The target is a bacterial cupin, with the sequence: MAKSKVMIDNSRTRVTEWIFEPGEETGQHIHEYDYVVVPMEDGVLKIIDEDGSTTFSELKKGISYFKKKGVNHNVINNNKFPYSFIEIELK

The starting antibody Fv, its heavy (HC) and light (LC) chains each numbered sequentially, is: VH: QVQLVQSGAEVKKPGASVKVSCKAFGYTFILSVIHWVRQAPGQGLEWVGWILIINDETRYAQKFQGRVTMTRDTSISTAYMELSRLRSDDTAVYYCARFVEQFGEIVSSWGQGTMVTVSS VL: DIQMTQSPSSVSASVGDRVTIACQASQYVKKAINWYQQRPGKAPQLLIYKASTLLSGVPSRFSGSGSGTDFTLTINSLQPEDFATYYCQQNYGDPWTFGGGTKLEIK

Backbone model:
Amino acid sequence: MAKSKVMIDNSRTRVTEWIFEPGEETGQHIHEYDYVVVPMEDGVLKIIDEDGSTTFSELKKGISYFKKKGVNHNVINNNKFPYSFIEIELK
Amino acid sequence: QVQLVQSGAEVKKPGASVKVSCKAFGYTFILSVIHWVRQAPGQGLEWVGWILIINDETRYAQKFQGRVTMTRDTSISTAYMELSRLRSDDTAVYYCARFVEQFGEIVSSWGQGTMVTVSS
Amino acid sequence: DIQMTQSPSSVSASVGDRVTIACQASQYVKKAINWYQQRPGKAPQLLIYKASTLLSGVPSRFSGSGSGTDFTLTINSLQPEDFATYYCQQNYGDPWTFGGGTKLEIK
């Protein structure tokens, strides 16, 4: 399982670093807040969404993107190297 | 603009091999997954497999296992599909395709197709 | 492998008509269904993913619905440029499998 490290948790935001060894995954989970993903490296993640679809997500270091709350997925590191991203939840 | 540009048409005899190329433009090739899909004349679409460029992992449809090899050359942003021991029912247009999430959005791109004709 | 059965195999319709194309999976695929349009002599192009989500730039007259095993593509107010063959495809697992296609012909 991927490791998470909570860096900030206050009334407005929660900032978490997710760290994956090759092949590690978050497990199926639901996002309770709107959030921003900040990739820390170039890489690929495999996404298995609640709708059953499997897709690959192309990630570029420092190119952030926004997702609405309610996303329900499992995220898997398909890189040959450790991977990490920062997740910024907006309360 | 994202483009996938494939090699030209091929005519082959039964028992030969064919290697189709797919050159990528307009995005970071190492981050790609490239699918290969074929379409026999007047027929529907048939998935052949995919290659994940970053780790060289492949998946092939059972029908092609043992006859297909997918590779890539990252120095020229090119993916390849090689099909061996060709038979007449391998005559088809072969497409490379990209179907990924990029920056939170689904994107899809297809090459123009490569006609492979197998005839004696 | 998950078989996709598509019906009808062809349909003739007039501009302005409403057309519905059906797709059935041989097993449960949740909403992991994509729809493609293929014009004669061209590569397929994605229209809809996750059963009902339109790809950016796809006209709103296209819609998708369904879950589980039964899915539909609907074209409201058919236009001349919609003359093409349409394929459903599942990405619930590997291998991807496609329906046999529905050829839409304009009367």
């Amino acid at each position: 399982m991927a490791k998470s490290k909570v860096m900030i948790d206050n009334s407005r935001t929660r900032v978490t670093e997710w760290i994956f060894e090759p092949g590690e995954e978050t497990g199926q989970h639901i996002h309770e807040y709107d959030y921003v993903v900040v990739p820390m490296e170039d890489g690929v993640l495999k996404i298995i969404d609640e709708d059953g679809s499997t897709t690959f997500s192309e990630l570029k270091k420092g190119i952030s993107y926004f997702k609405k709350k309610g996303v329900n997925h499992n995220v898997i590191n398909n890189n040959k190297f450790p991977y990490s991203f920062i997740e910024i939840e907006l309360k | 603009q994202v483009q996938l540009v494939q090699s030209g048409a091929e005519v082959k005899k039964p028992g030969a091999s064919v290697k189709v190329s797919c050159k990528a433009f307009g995005y970071t090739f190492i981050l790609s997954v490239i699918h290969w899909v074929r379409q026999a004349p007047g027929q529907g679409l048939e998935w052949v497999g995919w290659i994940l460029i970053i780790n060289d992992e492949t998946r092939y449809a059972q029908k092609f296992q043992g006859r297909v090899t997918m590779t890539r050359d990252t120095s020229i942003s090119t993916a390849y599909m090689e099909l061996s021991r060709l038979r007449s029912d391998d005559t088809a247009v072969y497409y490379c395709a990209r179907f990924v999430e990029q920056f939170g959005e689904i994107v899809s791109s297809w090459g123009q197709g490569t006609m492979v004709t197998v005839s004696s | 492998d998950i078989q996709m059965t598509q019906s009808p195999s062809s349909v003739s319709a007039s501009v302005g008509d409403r057309v519905t194309i059906a797709c059935q999976a041989s097993q449960y695929v949740k909403k992991a269904i994509n729809w493609y349009q293929q014009r004669p002599g061209k590569a397929p192009q994605l229209l809809i993913y996750k059963a009902s989500t339109l790809l950016s730039g796809v006209p709103s007259r296209f819609s998708g619905s369904g879950s589980g095993t039964d899915f539909t593509l609907t074209i409201n107010s058919l236009q001349p440029e919609d003359f093409a063959t349409y394929y459903c495809q599942q990405n619930y697992g590997d291998p991807w499998t496609f329906g046999g296609g529905t050829k839409l012909e304009i009367k």

All structures and binding effects described here are inferred by computation, not observed in experiments.

The first candidate carries HC I54D, in CDR-H2, where the isoleucine rests against Val44 of the target. It is predicted to bind worse than the starting design. The aspartate only grazes target Asn79 and Phe81, while HC Ser32 gains a hydrogen bond to target Glu58 and HC Leu31 loses contact with that residue. A carboxylate is probably a poor cover for the nonpolar valine.

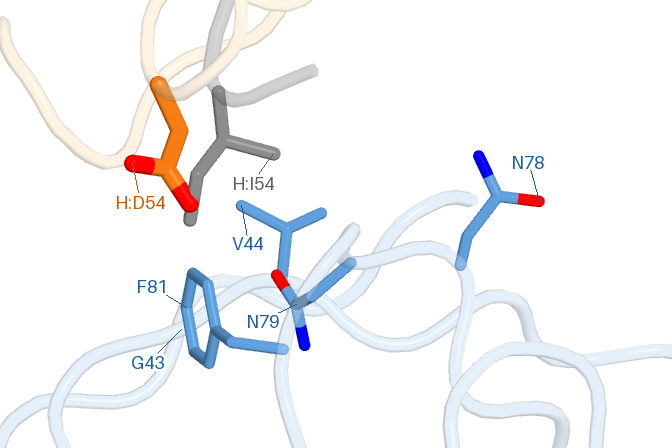
HC I54D near target Val44, Asn79 and Phe81, with the old side chain gray, the new one orange and target residues blue. Dashes in these pictures mark polar contacts in a single prediction; the text goes by what most predictions agree on, which may be fewer bonds.

In HC G104Y/LC Y92F, the glycine being replaced brushes target Tyr65 and Lys67, and the LC tyrosine lies against target Gly52. The predicted effect is negative. HC Tyr104 meets target Lys67 and LC Phe92 keeps the old contact, but hydrogen bonds from HC Glu101 to target Ser57 and from HC Gln102 to target Glu58 disappear. Added bulk may displace CDR-H3, although neither change is tested alone.

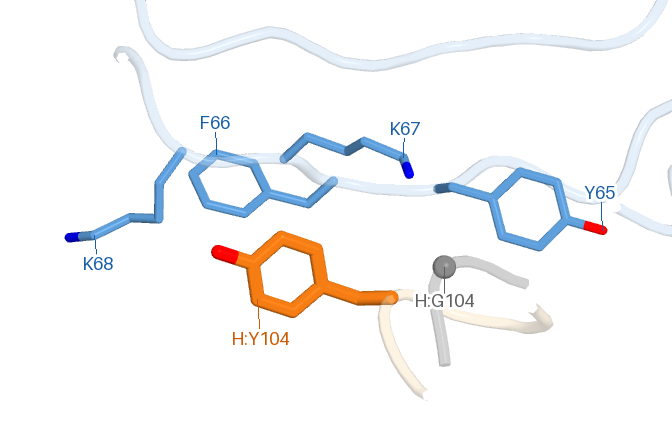
HC G104Y with target Tyr65, Phe66, Lys67 and Lys68.

HC F103P/LC A32G replaces a phenylalanine that touches target Ile63 and an alanine that contacts target Gly52 and Ser53 and shares a backbone hydrogen bond with target Asp51. The calculation strongly disfavors this candidate. It yields no reliable bound structure, so contacts cannot explain the result or apportion it between the changes.

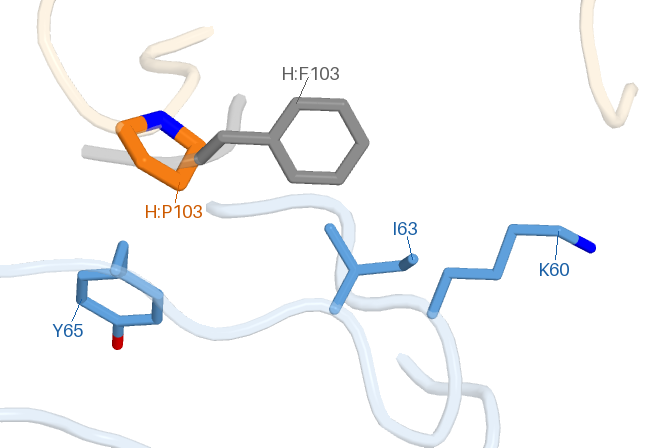
HC F103P with target Lys60, Ile63 and Tyr65.

HC D56M alters a CDR-H2 aspartate that has no consistent contact with the target. Predicted binding is essentially unchanged, and the starting design remains the current lead. The methionine finds no stable partner either, suggesting that this side chain contributes little to the interface.

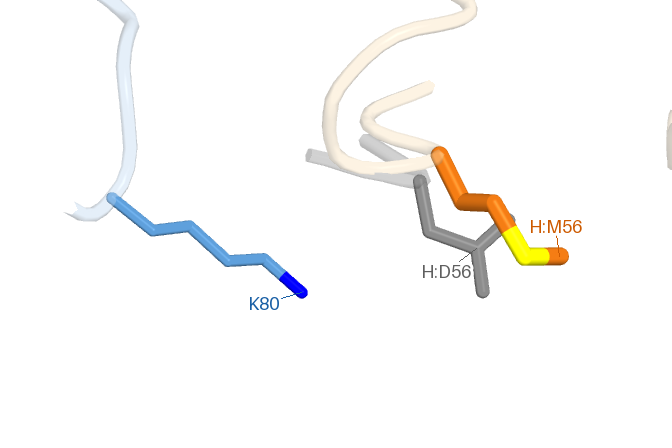
HC D56M with target Lys80.

LC V29F/K31R concerns the part of CDR-L1 facing target Asp51, which the valine skims and the lysine holds through packing and a main-chain hydrogen bond. This candidate is predicted to bind better and becomes the current lead. LC Phe29 has no persistent contact in this structure, and LC Arg31 only just reaches target Asp51, so the contacts leave the gain unexplained.

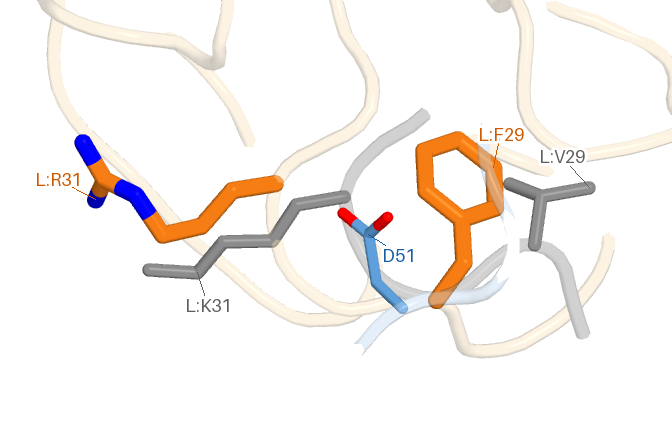
LC V29F/K31R with target Asp51.

On this background comes HC L31W/G104M. The leucine sits against target Asp42, Gly43, Val44 and Glu58, and the glycine backbone hydrogen-bonds to target Lys67. The pair is predicted to impair binding. HC Trp31 contacts target Asp42, Gly43 and Phe81, while HC Met104 lies along target Tyr65 and Lys67 without the hydrogen bond. Despite some gains elsewhere, HC Ile54 parts from target Val44 and Phe81, and HC Thr28 loses its bond to target Lys60. The larger side chains may be pushing their neighbors out of place.

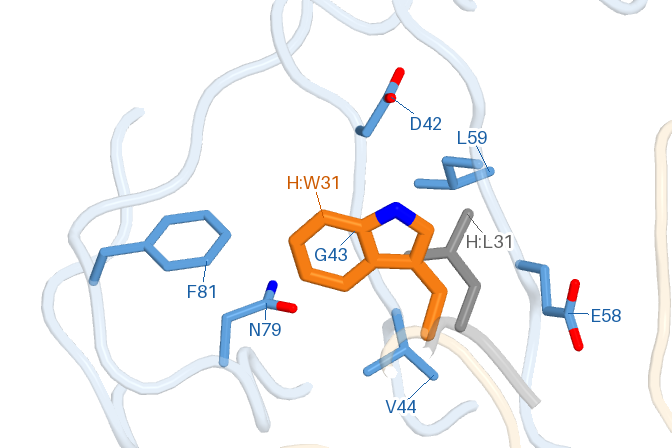
HC L31W among target Asp42, Gly43, Val44, Glu58 and Phe81.

LC A32G is next tried alone, at an alanine that now touches target Ser53. The change is favored by the calculation and is carried forward with LC V29F/K31R. The glycine itself hardly meets target Asp51, but LC Lys30 exchanges its packing there for a backbone hydrogen bond and gains a salt bridge to target Glu50. HC Ser32 also settles against target Glu58. Glycine's small size and backbone freedom plausibly let CDR-L1 fit the acidic target loop more closely.

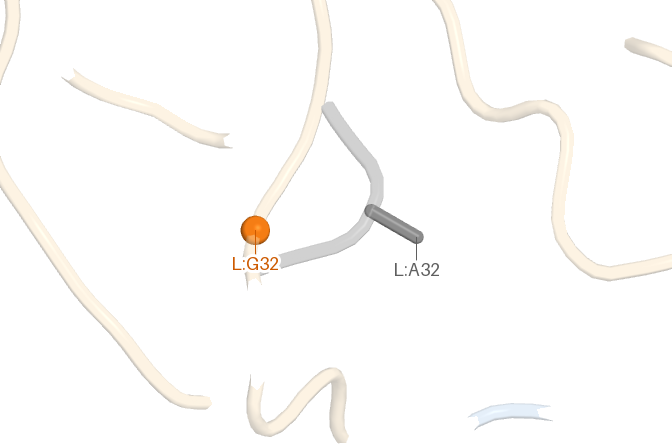
LC A32G, with the previous binder superimposed on the new pose.

HC S32H/F103D replaces the serine that contacts and hydrogen-bonds to target Glu58 and the phenylalanine lying against target Lys60 and Ile63. By the model, this candidate is far less likely to bind. The histidine scarcely reaches target Glu58, and the aspartate only brushes target Ser64 and Tyr65. HC Gln102 also loses its bond to target Glu58, and LC Lys50 its salt bridge to target Asp49. Disruption of the polar network around the target glutamate is a likely contributor.

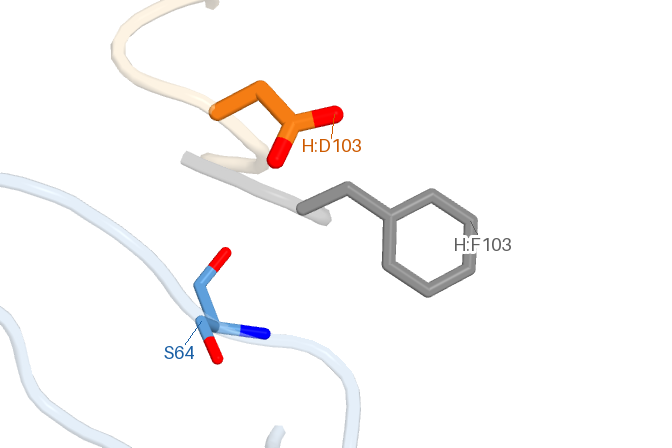
HC F103D near target Ser64, with the previous binder superimposed on the new pose.

LC F29L/K50V removes a phenylalanine that, in the current lead, rests on target Asp51, and the lysine paired with target Asp49. The candidate is predicted to bind worse. The leucine makes only marginal contact, the valine has no regular partner, and LC Arg31 loses a salt bridge to target Glu50. Poorer charge pairing with this acidic stretch is a reasonable explanation, though the missing ring may also matter.

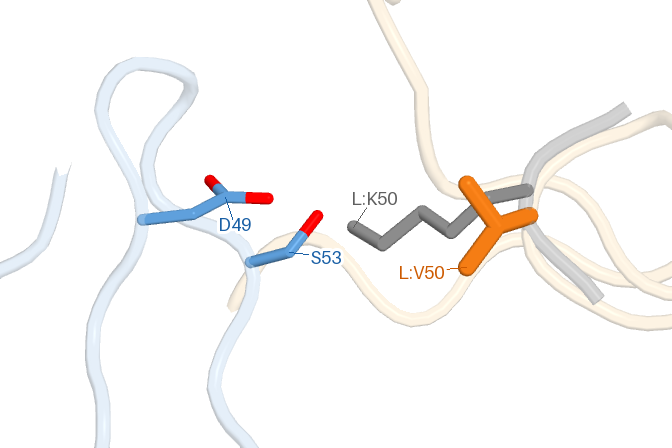
LC K50V with target Asp49 and Ser53.

Within CDR-H3, HC V100M/F103P changes a valine in contact with target Glu58 and the phenylalanine beside target Lys60 and Ile63. The predicted effect is strongly negative. The methionine spans target Phe56 and Glu58, and the proline lies on target Tyr65, but HC Ser32 lets go of target Glu58 and HC Glu101 loses its bond to target Ser57. Proline restricts the backbone and may distort the loop, although the methionine's share is unknown.

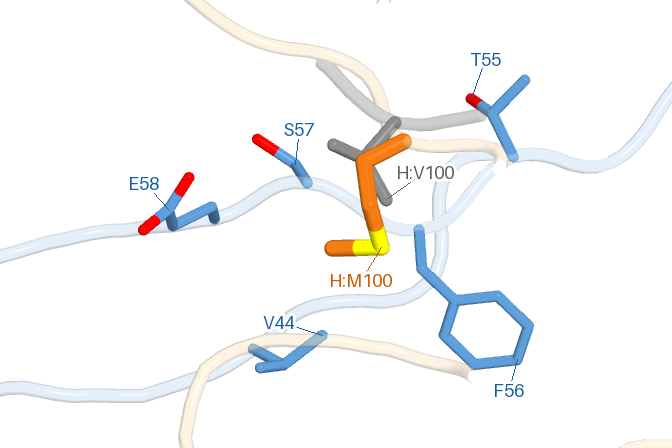
HC V100M with target Val44 and Thr55 through Glu58.

HC G104I/LC Y49S involves the glycine whose backbone bonds to target Lys67 and a framework tyrosine that lightly touches target Thr55. The combination is predicted to impair binding severely. Neither new residue keeps a consistent contact, HC Glu101 loses its main-chain bond to target Phe56, and HC Ser32 separates from target Glu58. A branched side chain in place of glycine may keep CDR-H3 from aligning with the target strand.

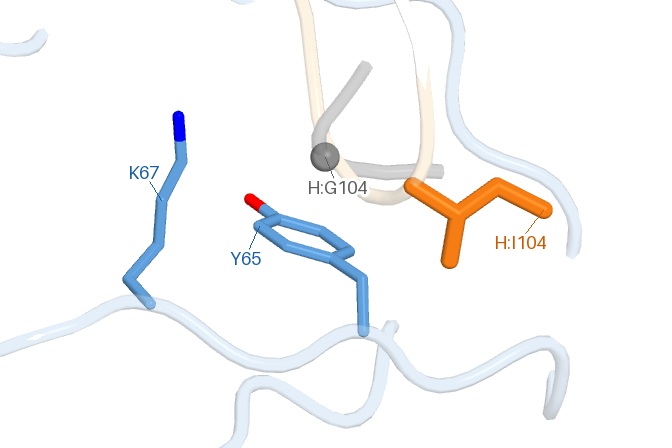
HC G104I with target Tyr65 and Lys67.

In HC I54V/LC G32N, the original isoleucine covers target Val44, Asn79 and Phe81, while the glycine grazes target Asp51. This candidate is disfavored by the calculation. The shorter valine no longer reaches target Phe81. The asparagine hydrogen-bonds to target Asp49, Asp51 and Ser53, yet LC Lys30 loses its backbone bond to target Asp51 and LC Arg31 its salt bridge to target Glu50. The new hydrogen bonds apparently do not repay these losses.

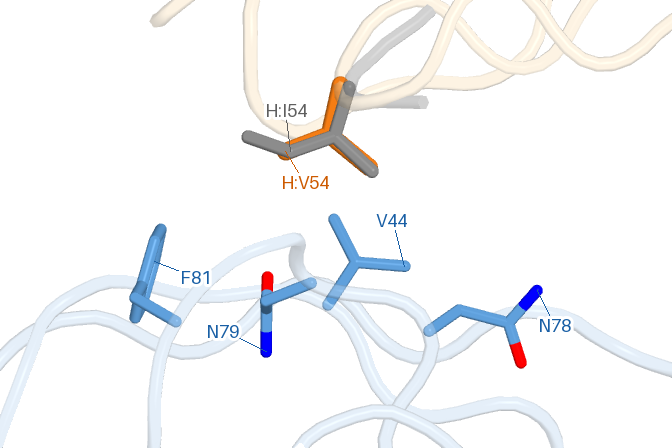
HC I54V with target Val44, Asn78, Asn79 and Phe81.

LC R31Y replaces an arginine that lies against target Glu50, forms a salt bridge with it, and bonds through its backbone to target Asp51. The predicted effect is neutral, and the arginine is kept. Tyrosine contacts target Asp49 and Glu50 and hydrogen-bonds to the latter, which may compensate for the lost charge pair.

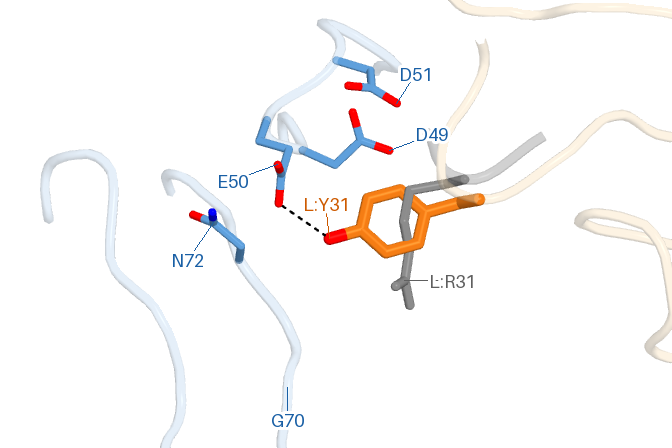
LC R31Y with target Asp49, Glu50 and Asp51.

HC N55T/LC R31K alters the same arginine together with a CDR-H2 asparagine that bonds to the backbone of target Asn78 and touches target Lys80. The candidate is predicted to bind about as well as the current lead, which stays in place. The threonine retains only the contact with target Lys80, and the lysine only the backbone bond to target Asp51. The lost side-chain interactions thus seem dispensable in this combination.

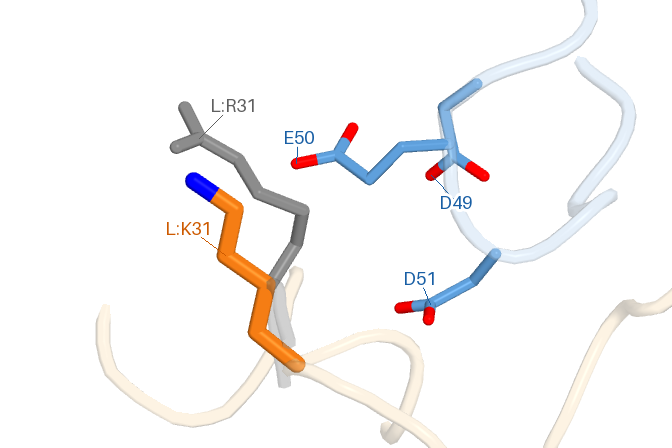
LC R31K with target Asp49, Glu50 and Asp51.

HC N55T/LC R31Y recombines these changes, again removing the asparagine at target Asn78 and Lys80 and the arginine at target Glu50 and Asp51. By the model, it is less likely to bind. The threonine still touches target Lys80, and the tyrosine contacts target Glu50 and Asp51 with a hydrogen bond to the former, while HC Ser32 loses its packing against target Glu58. Small costs tolerated in other settings may add up here, but the contacts offer no clear cause.

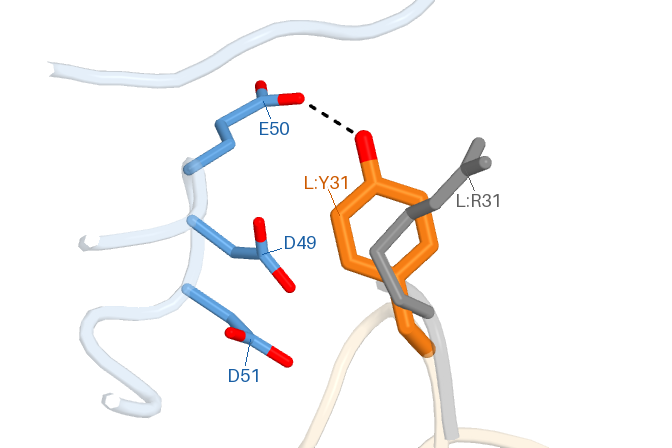
LC R31Y beside target Asp49 through Asp51.

HC E101S/G104W replaces a glutamate that pairs its backbone with target Phe56 and Glu58, contacts and hydrogen-bonds to target Ser57, and forms a salt bridge with target Lys67, the residue also held by the glycine. The candidate is predicted to bind much worse. Serine preserves the backbone pairing but loses the salt bridge and the bond to target Ser57. Tryptophan spreads over target Tyr65, Phe66 and Lys67 without the glycine's hydrogen bond, and HC Ser32 leaves target Glu58. Aromatic packing seems a poor substitute for these polar interactions.

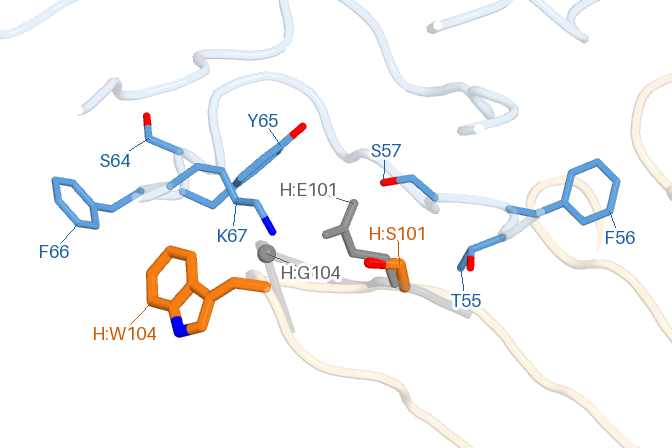
HC E101S/G104W with target Phe56, Ser57, Tyr65, Phe66 and Lys67.

HC F103P/LC R31N exchanges the phenylalanine on target Lys60 and Ile63 and the arginine engaging target Glu50 and Asp51. The calculation disfavors the pair by a wide margin. The proline again meets target Tyr65, the asparagine merely skims target Asp51, and HC Ser32 loses its hold on target Glu58. Every candidate containing HC Pro103 has fared much worse, which points to backbone restriction, although that change is never isolated.

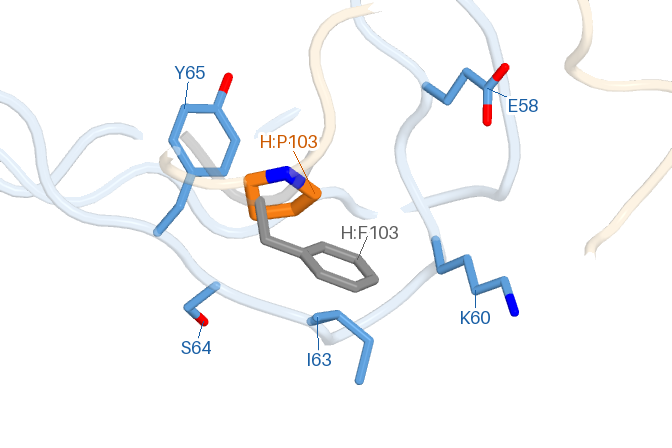
HC F103P with target Glu58, Lys60, Ile63 and Tyr65.

HC F103G/LC P95Q removes the same ring from target Lys60 and Ile63, along with a CDR-L3 proline that has no lasting target contact. The pair is predicted to improve binding and is carried forward. The glycine only brushes target Tyr65 and the glutamine has no steady partner, but neighboring LC Asp94 gains a salt bridge to target Lys46 and a hydrogen bond to target Thr54. HC Leu31 regains target Val44, while HC Ser32 loses packing on target Glu58 but keeps its hydrogen bond. Greater backbone freedom in either loop may be responsible, and the phenylalanine's packing is evidently not essential here.

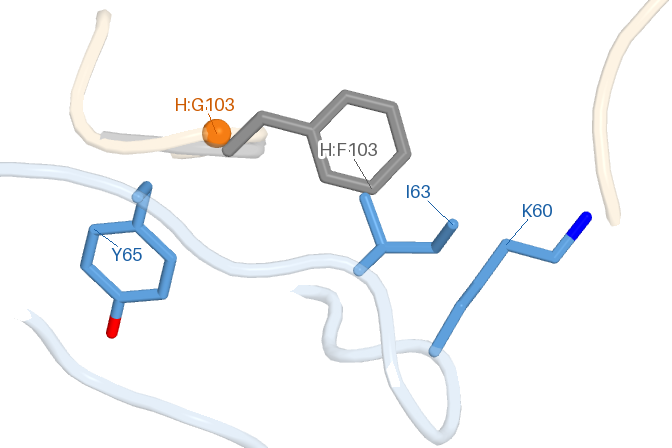
HC F103G with target Lys60, Ile63 and Tyr65.

The best design overall combines HC F103G with LC V29F/K31R/A32G/P95Q. It is predicted to bind far better than the starting design, and its interface is modelled with confidence. Its sequence is: VH: QVQLVQSGAEVKKPGASVKVSCKAFGYTFILSVIHWVRQAPGQGLEWVGWILIINDETRYAQKFQGRVTMTRDTSISTAYMELSRLRSDDTAVYYCARFVEQGGEIVSSWGQGTMVTVSS VL: DIQMTQSPSSVSASVGDRVTIACQASQYFKRGINWYQQRPGKAPQLLIYKASTLLSGVPSRFSGSGSGTDFTLTINSLQPEDFATYYCQQNYGDQWTFGGGTKLEIK

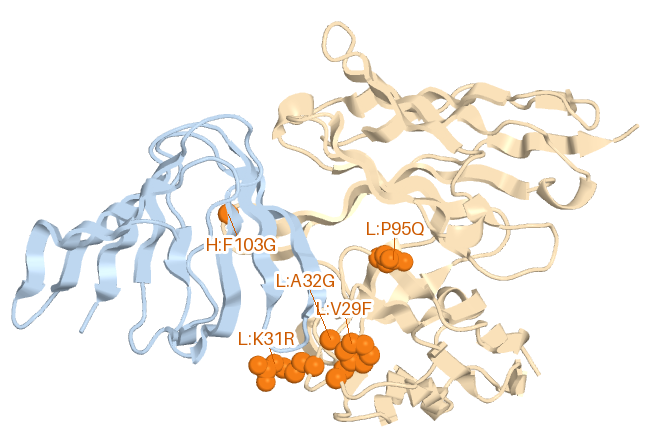
The final complex, with the target pale blue, the binder pale orange and side chains that differ from the start as orange spheres.

The predictions favor a binder that pairs with the target strand running from Gly52 to Glu58. HC Glu101 provides backbone bonds to target Phe56 and Glu58, while its acidic side chain reaches target Lys67, and LC Asn91 and LC Gly93 continue the pairing at target Thr54 and Gly52. Target Glu58 is best surrounded by a positive charge and hydrogen-bond donors, here HC Arg98, HC Ser32 and HC Gln102. Nonpolar side chains suit the adjoining surface, with HC Val33, HC Trp50 and HC Leu52 on target Phe56, and HC Leu31 and HC Ile54 on target Val44.

At the acidic target segment from Asp49 to Asp51, the predictions favor basic residues at LC 30 and 31 followed by glycine at LC 32, although tyrosine can stand in at LC 31. An aspartate at LC 94 complements target Lys46. Flexibility also appears useful, with glycines at HC 103 and 104 and glutamine replacing proline at LC 95. The calculations argue against a negative charge at HC 54 and, on the evidence of paired changes only, against proline or aspartate at HC 103, bulky residues at HC 104, and removal of the charges at HC 101 and LC 50. New contacts tend not to improve predicted binding when they come at the expense of the existing polar network.